Editing an antibody against a Jannaschia response regulator domain

A phenylalanine on a helix, with an arginine beside it, marked the center of the site on this target, a response regulatory domain-containing protein from Jannaschia. The binder was an antibody Fv, numbered sequentially along each chain. All structures and binding effects here were computed, not measured, and may be mistaken.

The target, possibly one domain of the full protein: MIKTSAHAATAPLSDRIARDDRPVVLTVGFTLQRGREATAAWDDFRAEVAQSQAQAVAKMFVLRPAVVLIDLGLTDGSPLAVADFVSFRHPKARVIFVSDTAMFSDGSLFQHCANVHAHVARGMAEPDMVALIAHHAKAELQRR

The starting antibody: VH: EVKLHQSGAELVNPGASVKISCKAPGYNLISGIIEWVKQRPGHGLEWIGEIYPSDGKTNYNEKFKDKATFTADTSSNTAYMQLSSLTSDDSAVYYCAKKGLSYWGQGTTVTVSS VL: DIELTQSPSSMYASLGERVTITCKASQDIDEYLNWFQQKPGKSPKTLIYHADNLKDGVPSRFSGSGSGQDYSLIISSLEFEDMGIYYCLQFYQPTRTFGGGTKLELK

Predicted starting complex, target first:
């Protein structure tokens, strides 16, 4: 027997916030930092981080990310192997590659992973980056 | 496109070892994952495990942990599975496959003589 | 390990018939399940991934459904080329396991 709605009605506000039903965004090889004047788009998702291929793979067995951002400069593993794993385990997740330049802007990265949805420069302004992330997280959730 | 080509059939003595190759021309092993599968008549398909050549990590089905060993040579674009201490139960067709079992090799028949 | 029980183990069906093959997991696998087809003398190939997604190039007569512990592969109108053995696979846990297979033969 599951707990009744009466229990949920008396739950503290912090318990409701702590359960966080927002779509998960996983960054691999870098950390997404919220600035002091961050936009409201940050409220549309929950950020998680992995520093390596092995950590990303392990986390994706317990997380169900809506969006996975992968640093093409990843040194502990291969960003393409991470994208391959995402395609296997979380086929509806949206992959975004991050690099110093947008060298694959003609869509060539889609040949490596069916779920690659964007390639962005690391220097993209934070509001634009976060808005893009929130857009893809929302789109992934609607396809579930 | 991904095409996986496996080494030819093996007839081996009990107690011996065999090494099956899986060549992946047109698939960059450093960016890929190779999985191995066993098929015996009457026993269906069994997942043996996988290798991530990019960081050298392997995951084995516990049933095969002391039977199979995976390696990869990214310079030759070839993955390997070694089967040790062979018995008649090891007689089967063995497949390599790309991550998610999306593309398969043609299979390698191993026959352990009685 | 998670056990997958396929039903039926074998069946006969007529051309044009709707065919349903089931796969029951020993625990909730949250749609982490793929379906494969193996034609005689050939390697297996993926039909359905993550419970209900049709792989590119697979005919639209194939579909998958299910959640929790109970999953189905459906062929809406059987064609001659659909003969073979069908397998489910769970990848909820790192150790993957296959169902026992369902052999589909023409009546």
């Amino acid at each position: 027997m599951i707990k009744t709605s009466a229990h949920a009605a008396t739950a503290p506000l912090s318990d409701r916030i702590a359960r966080d039903d927002r779509p998960v965004v996983l960054t691999v090889g870098f950390t997404l930092q919220r600035g002091r004047e961050a936009t409201a788009a940050w409220d549309d998702f929950r950020a998680e981080v992995a520093q390596s291929q092995a950590q990303a793979v392990a986390k994706m067995f317990v997380l169900r990310p809506a969006v996975v951002l992968i640093d093409l400069g990843l040194t502990d593993g291969s960003p393409l192997a991470v994208a391959d794993f995402v395609s296997f385990r979380h086929p509806k997740a949206r992959v975004i590659f991050v690099s110093d330049t947008a060298m694959f802007s003609d869509g060539s990265l889609f040949q490596h992973c069916a779920n690659v949805h964007a390639h962005v420069a690391r220097g993209m302004a934070e509001p634009d980056m976060v808005a893009l992330i929130a857009h893809h997280a929302k789109a992934e959730l609607q396809r579930r | 496109e991904v095409k996986l080509h496996q080494s030819g059939a093996e007839l081996v003595n009990p107690g011996a070892s065999v090494k099956i190759s899986c060549k992946a021309p047109g698939y960059n092993l450093i960016s890929g994952i190779i999985e191995w599968v066993k098929q015996r008549p009457g026993h269906g398909l069994e997942w043996i495990g996988e290798i991530y050549p990019s960081d050298g990590k392997t995951n084995y089905n516990e049933k095969f942990k002391d039977k199979a060993t995976f390696t990869a040579d990214t310079s030759s674009n070839t993955a390997y599975m070694q089967l040790s201490s062979l018995t008649s139960d090891d007689s089967a067709v063995y497949y390599c496959a790309k991550k998610g079992l999306s593309y398969w090799g043609q299979g390698t028949t191993v026959t352990v003589s009685s | 390990d998670i056990e997958l029980t396929q039903s039926p183990s074998s069946m006969y069906a007529s051309l044009g018939e709707r065919v349903t093959i089931t796969c029951k997991a020993s625990q909730d696998i949250d749609e982490y399940l793929n379906w494969f087809q193996q034609k005689p003398g050939k390697s297996p190939k993926t039909l359905i991934y993550h419970a209900d997604n049709l792989k590119d190039g697979v005919p639209s007569r194939f579909s998958g459904s299910g959640s929790g512990q109970d999953y189905s592969l459906i062929i809406s109108s059987l064609e001659f080329e659909d003969m073979g053995i069908y397998y489910c696979l769970q990848f909820y846990q790192p150790t993957r396991t296959f169902g026992g297979g369902t052999k589909l033969e023409l009546k």

At the outset, the light chain gathered around the target's Phe88 and Arg89, while the heavy chain reached across to Gln53, Ser78 and Leu80. Each trial made one edit to the template, the best design up to that point.

The first trial, heavy Ser54Tyr in CDR-H2, was predicted to weaken binding greatly. The serine had hydrogen-bonded to target Gln53 and rested against Ser78. The variant could not be placed reliably, so crowding by the large ring was only a plausible explanation.

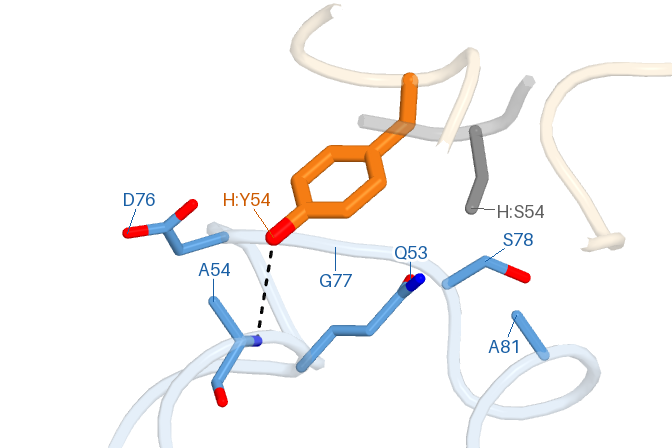
Heavy Ser54Tyr near target Gln53 and Ser78, with the old side chain gray, the new one orange and target residues blue. Each close-up shows one of several predicted models, with close polar atoms joined by dashes; the discussion ignores those that don't recur across predictions.

Next door, heavy Asp55Glu was predicted to bind far worse. The aspartate had also hydrogen-bonded to target Gln53. Glutamate kept the charge but added length, perhaps spoiling that geometry, though the modelled complex was too uncertain to tell.

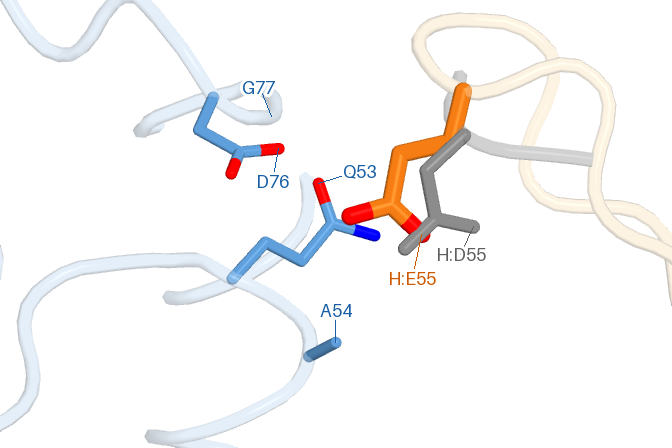
Heavy Asp55Glu beside target Gln53 and Ala54.

Heavy Ile30Lys, in CDR-H1, was predicted to boost binding and became the template. Isoleucine had only grazed target Ser78, whereas the lysine variant made a backbone hydrogen bond there, although heavy Lys99 lost touch with target Phe88. These contacts gave no clear role to the new charge.

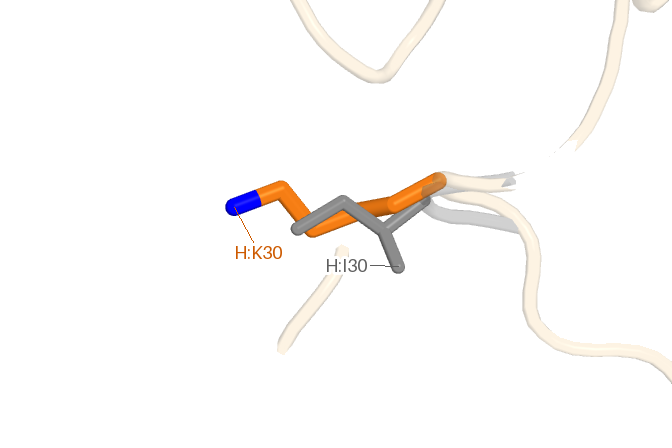
Heavy Ile30Lys, with no target residue near enough to be drawn.

Light Tyr32His, in CDR-L1, left predicted binding about the same. Tyrosine had leaned on target Arg89 and His90; histidine stayed against Arg89 and hydrogen-bonded to it. The antibody also moved, losing contacts including the salt bridge from light Asp30 to target Arg64, which may have offset the new bond.

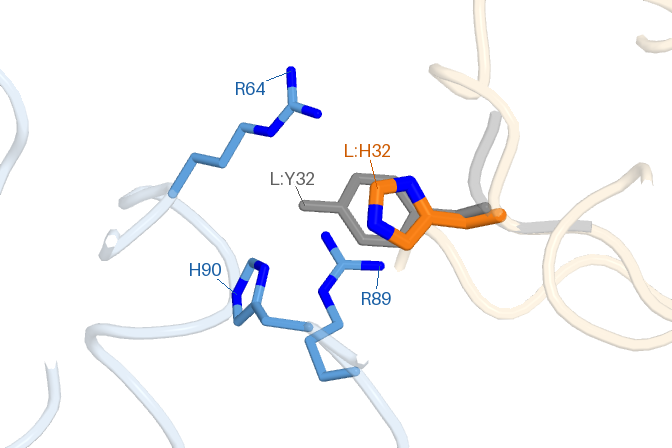
Light Tyr32His among target Arg64, Arg89 and His90.

Light Tyr92Asp, in CDR-L3, likewise made little predicted difference. Aspartate kept the backbone hydrogen bond to target Arg89 and added salt bridges to Lys3 and Arg89. Charge pairs often yield little at a protein surface, where water competes for both partners.

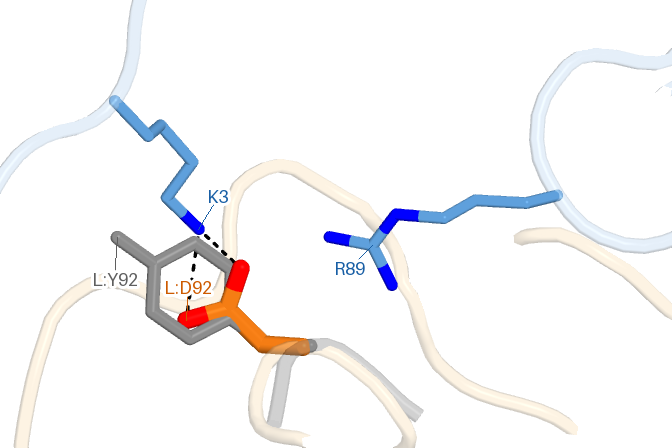
Light Tyr92Asp with target Lys3 and Arg89.

With heavy Asp55Lys, the antibody was predicted to bind much more weakly. Lysine lay against target Ala54 instead of bonding to Gln53. The Fv settled differently, and heavy Ser54 lost Gln53 too, while light Asp30 and Arg96 let go of target Arg64 and Phe88. Longer side chains of either charge had now fared badly, suggesting that aspartate's short reach mattered.

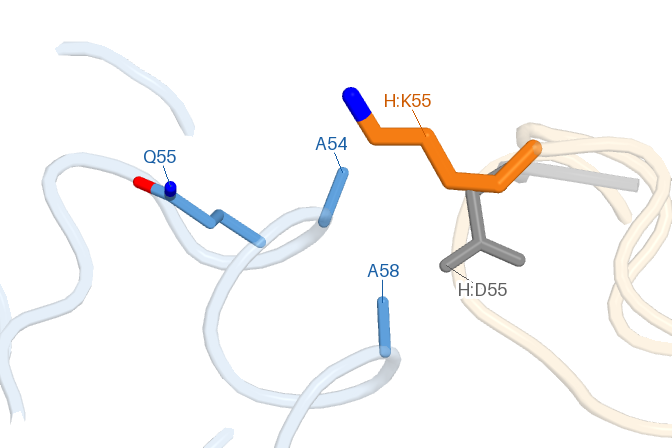
Heavy Asp55Lys near target Ala54, Gln55 and Ala58, with the old binder overlaid on the new pose.

Heavy Tyr27Ser, in CDR-H1, had no clear effect on predicted binding. Tyrosine had merely brushed target Asp84 and serine made no lasting contact, so the ring appeared to contribute little.

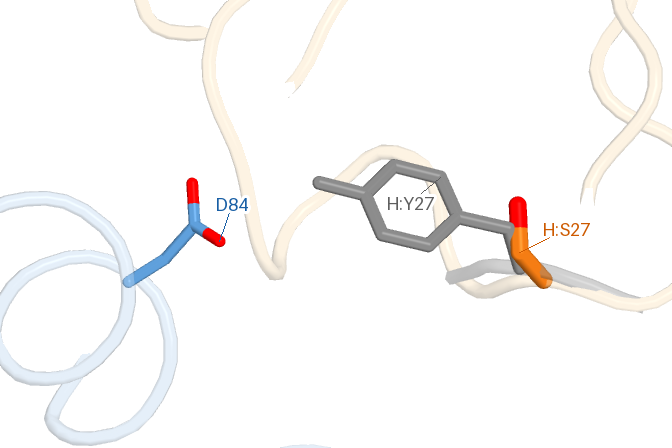
Heavy Tyr27Ser near target Asp84.

Light Tyr32Ala was predicted to diminish binding. Alanine hardly reached target Arg89 and left His90 behind, while light Tyr49 slipped off target Pro91. Since histidine had been tolerated, the likely cost was losing a flat ring against the arginine.

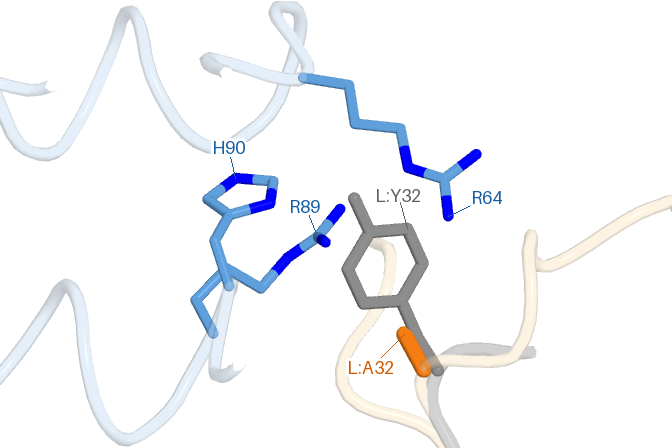
Light Tyr32Ala facing target Arg64, Arg89 and His90.

Heavy Ser31Leu, in CDR-H1, was predicted to bind worse. Like serine, leucine touched target Leu80 and formed a backbone-to-backbone hydrogen bond with Ala81. It also reached target His112, while heavy Lys30 lost its bond to Ser78. The added hydrophobic bulk may have been a poor match beside that polar serine.

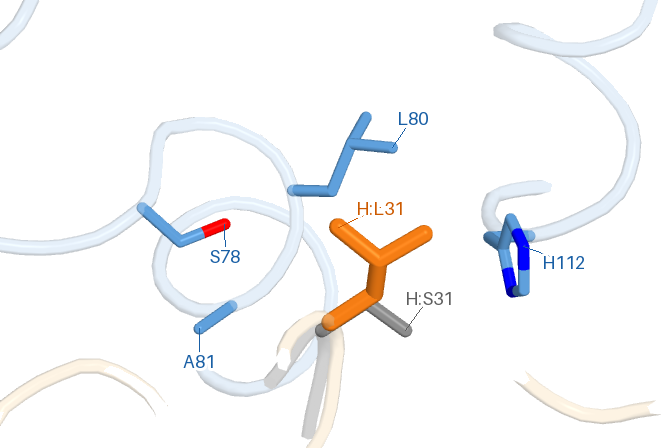
Heavy Ser31Leu with target Ser78, Leu80, Ala81 and His112.

At the same position, heavy Ser31Asp was predicted to strengthen binding, making it the new template. Aspartate preserved the contacts with target Leu80 and Ala81 and hydrogen-bonded to Ser78 as heavy Lys30 gave up its own bond there. Heavy Ser54 also met target Gly77, and heavy Lys99 met Asp84. A short hydrogen-bond acceptor seemed well suited to the serine's hydroxyl.

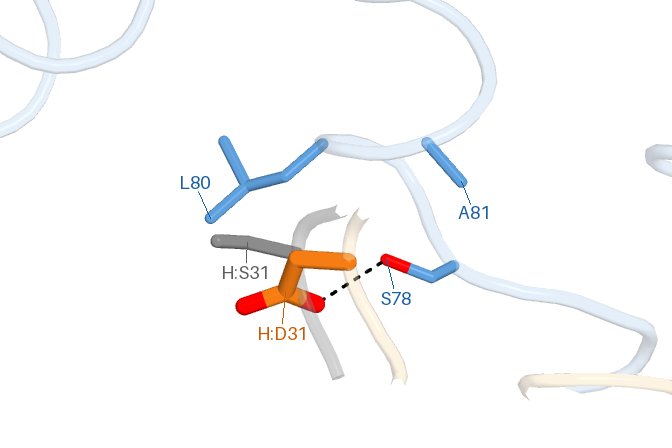
Heavy Ser31Asp with target Ser78, Leu80 and Ala81.

Heavy Asp31Val was predicted to weaken binding. Valine still touched target Leu80 but lost the hydrogen bonds to Ser78 and Ala81, and heavy Ser54 drew away from target Gly77 and Ser78. Together with the leucine result, this pointed to a preference for polarity here.

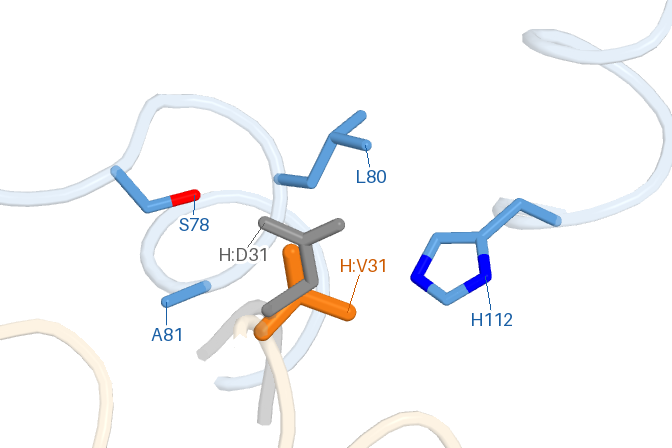
Heavy Asp31Val near target Ser78, Leu80, Ala81 and His112.

The variant carrying heavy Lys99Leu, in CDR-H3, was predicted to bind more tightly and took over as the template. Lysine had formed a salt bridge with target Asp84; leucine nestled against Asp84, Phe85 and Phe88. Neighboring heavy Lys98 picked up the salt bridge, and light His50 gained a hydrogen bond to the backbone of target Phe88. The benefit probably came from covering the aromatic patch while keeping the acid paired.

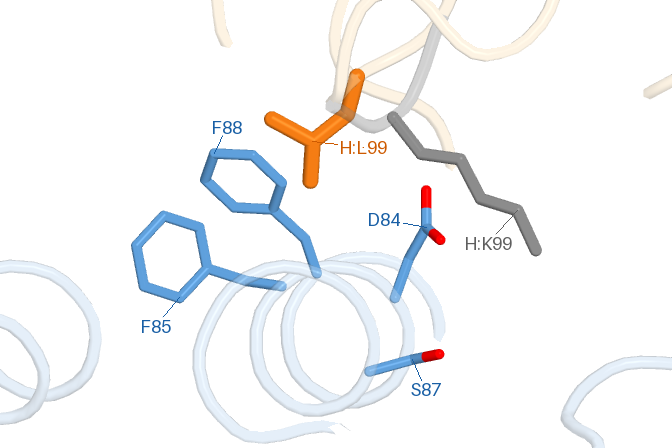
Heavy Lys99Leu against target Asp84, Phe85 and Phe88.

Predicted binding was essentially unchanged by light Tyr92Ser. The hydrogen bond to target Arg89 survived, as it had with aspartate, consistent with this position working through its backbone.

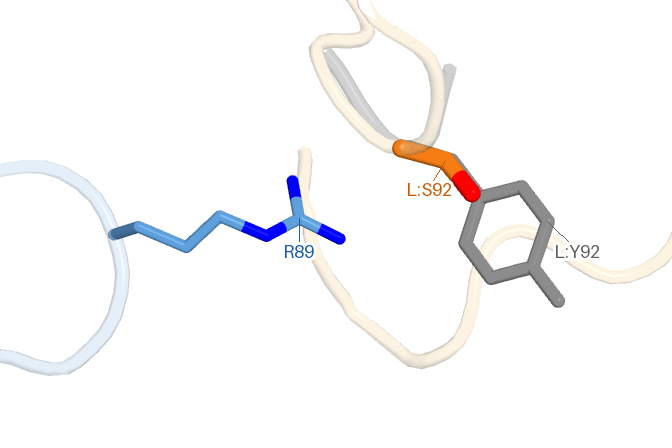
Light Tyr92Ser beside target Arg89.

Heavy Leu99Phe was predicted to diminish binding. The ring touched the same target residues, Asp84, Phe85 and Phe88, but heavy Ile33 lost Phe85 and heavy Lys98 lost its salt bridge. Phenylalanine was probably too bulky to fit without displacing its neighbors.

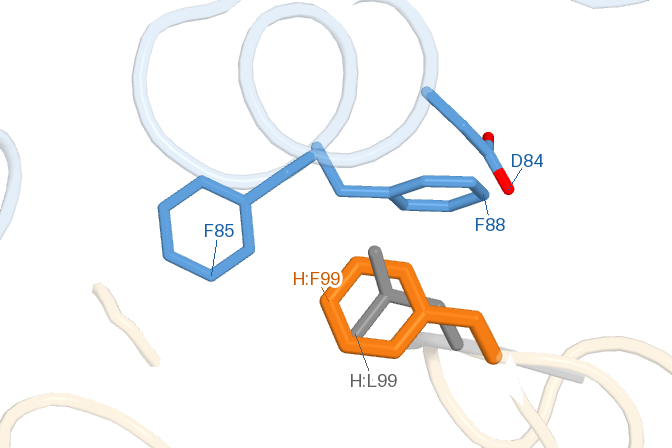
Heavy Leu99Phe against target Asp84, Phe85 and Phe88.

Light Tyr32Phe was predicted to bind about as well as the template. Removing the hydroxyl cost a hydrogen bond that tyrosine was by then making to target Arg64, but the ring remained against Arg89. As with histidine and alanine, the result suggested that the ring was what counted.

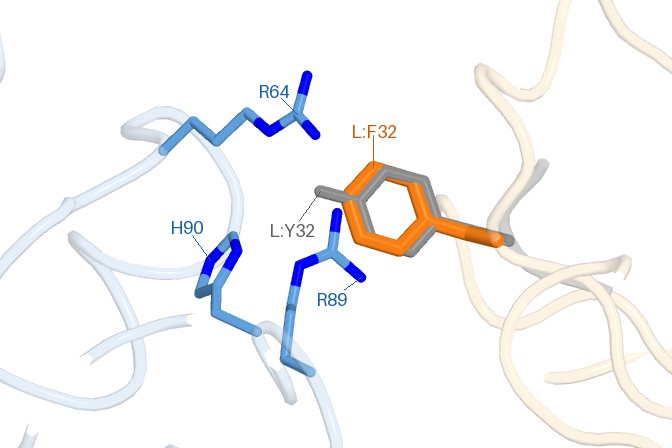
Light Tyr32Phe among target Arg64, Arg89 and His90.

For heavy Leu99Ile, predicted binding held roughly steady. Isoleucine retained target Asp84 and Phe88 but missed Phe85, and light His50 lost its bond to the Phe88 backbone. An aliphatic side chain of leucine's size apparently sufficed despite those losses.

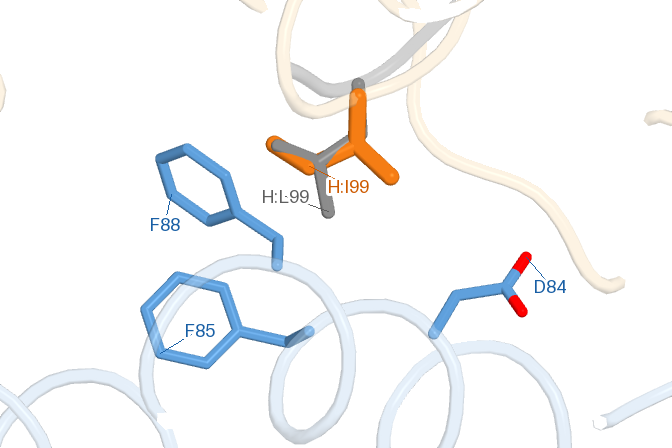
Heavy Leu99Ile against target Asp84, Phe85 and Phe88.

Light Gln93Glu, in CDR-L3, produced no appreciable change in predicted binding. Glutamine had skimmed target Phe61, and glutamate skimmed both Phe61 and Arg89 without forming a salt bridge, so the added charge seemed to have little to do.

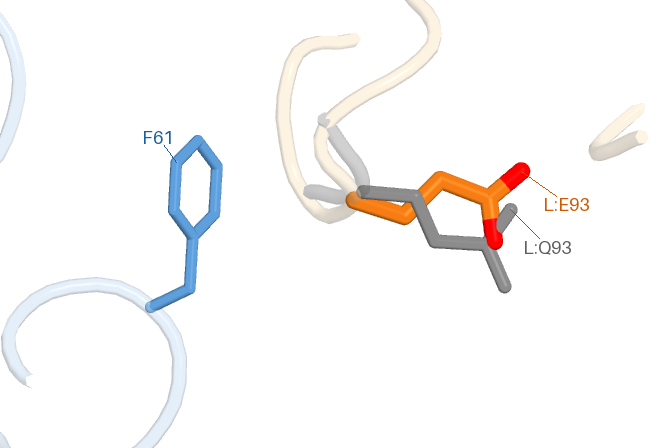
Light Gln93Glu near target Phe61.

The best design overall carried heavy Ile30Lys/Ser31Asp/Lys99Leu and the original light chain. It was predicted to bind far more tightly than the starting antibody, with a confidently modelled interface.

Its sequence: VH: EVKLHQSGAELVNPGASVKISCKAPGYNLKDGIIEWVKQRPGHGLEWIGEIYPSDGKTNYNEKFKDKATFTADTSSNTAYMQLSSLTSDDSAVYYCAKLGLSYWGQGTTVTVSS VL: DIELTQSPSSMYASLGERVTITCKASQDIDEYLNWFQQKPGKSPKTLIYHADNLKDGVPSRFSGSGSGQDYSLIISSLEFEDMGIYYCLQFYQPTRTFGGGTKLELK

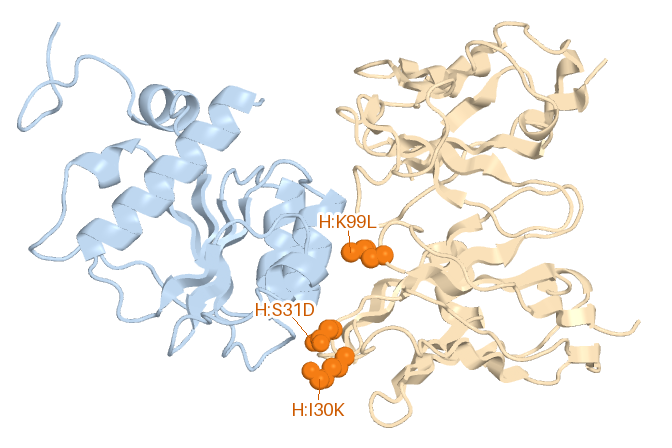
The whole final complex, with the target pale blue, the binder pale orange and the side chains that differ from the start as orange spheres.

Against this target, the predictions favored a medium-sized aliphatic residue, leucine or isoleucine, at heavy 99 against target Phe88, with heavy Lys98 pairing with Asp84 and heavy Ile33 covering Phe85. Near target Gln53 and Ser78, they favored short polar side chains: aspartate at heavy 31 and 55, and serine at heavy 54. Lysine was preferred to isoleucine at heavy 30, though its bond to the target did not persist and the reason stayed unclear.

On the light chain, the predictions favored a ring at position 32 against target Arg89, while position 92 contributed its backbone and accepted varied side chains. Light Asp30, His50, Phe91 and Arg96 also held the target around Arg64, Phe88 and Arg89, but were never varied. The changes to avoid were larger residues at heavy 54 and 55, hydrophobic ones at heavy 31, phenylalanine at heavy 99 and loss of the ring at light 32. Extra acids at light 92 and 93 brought no predicted gain.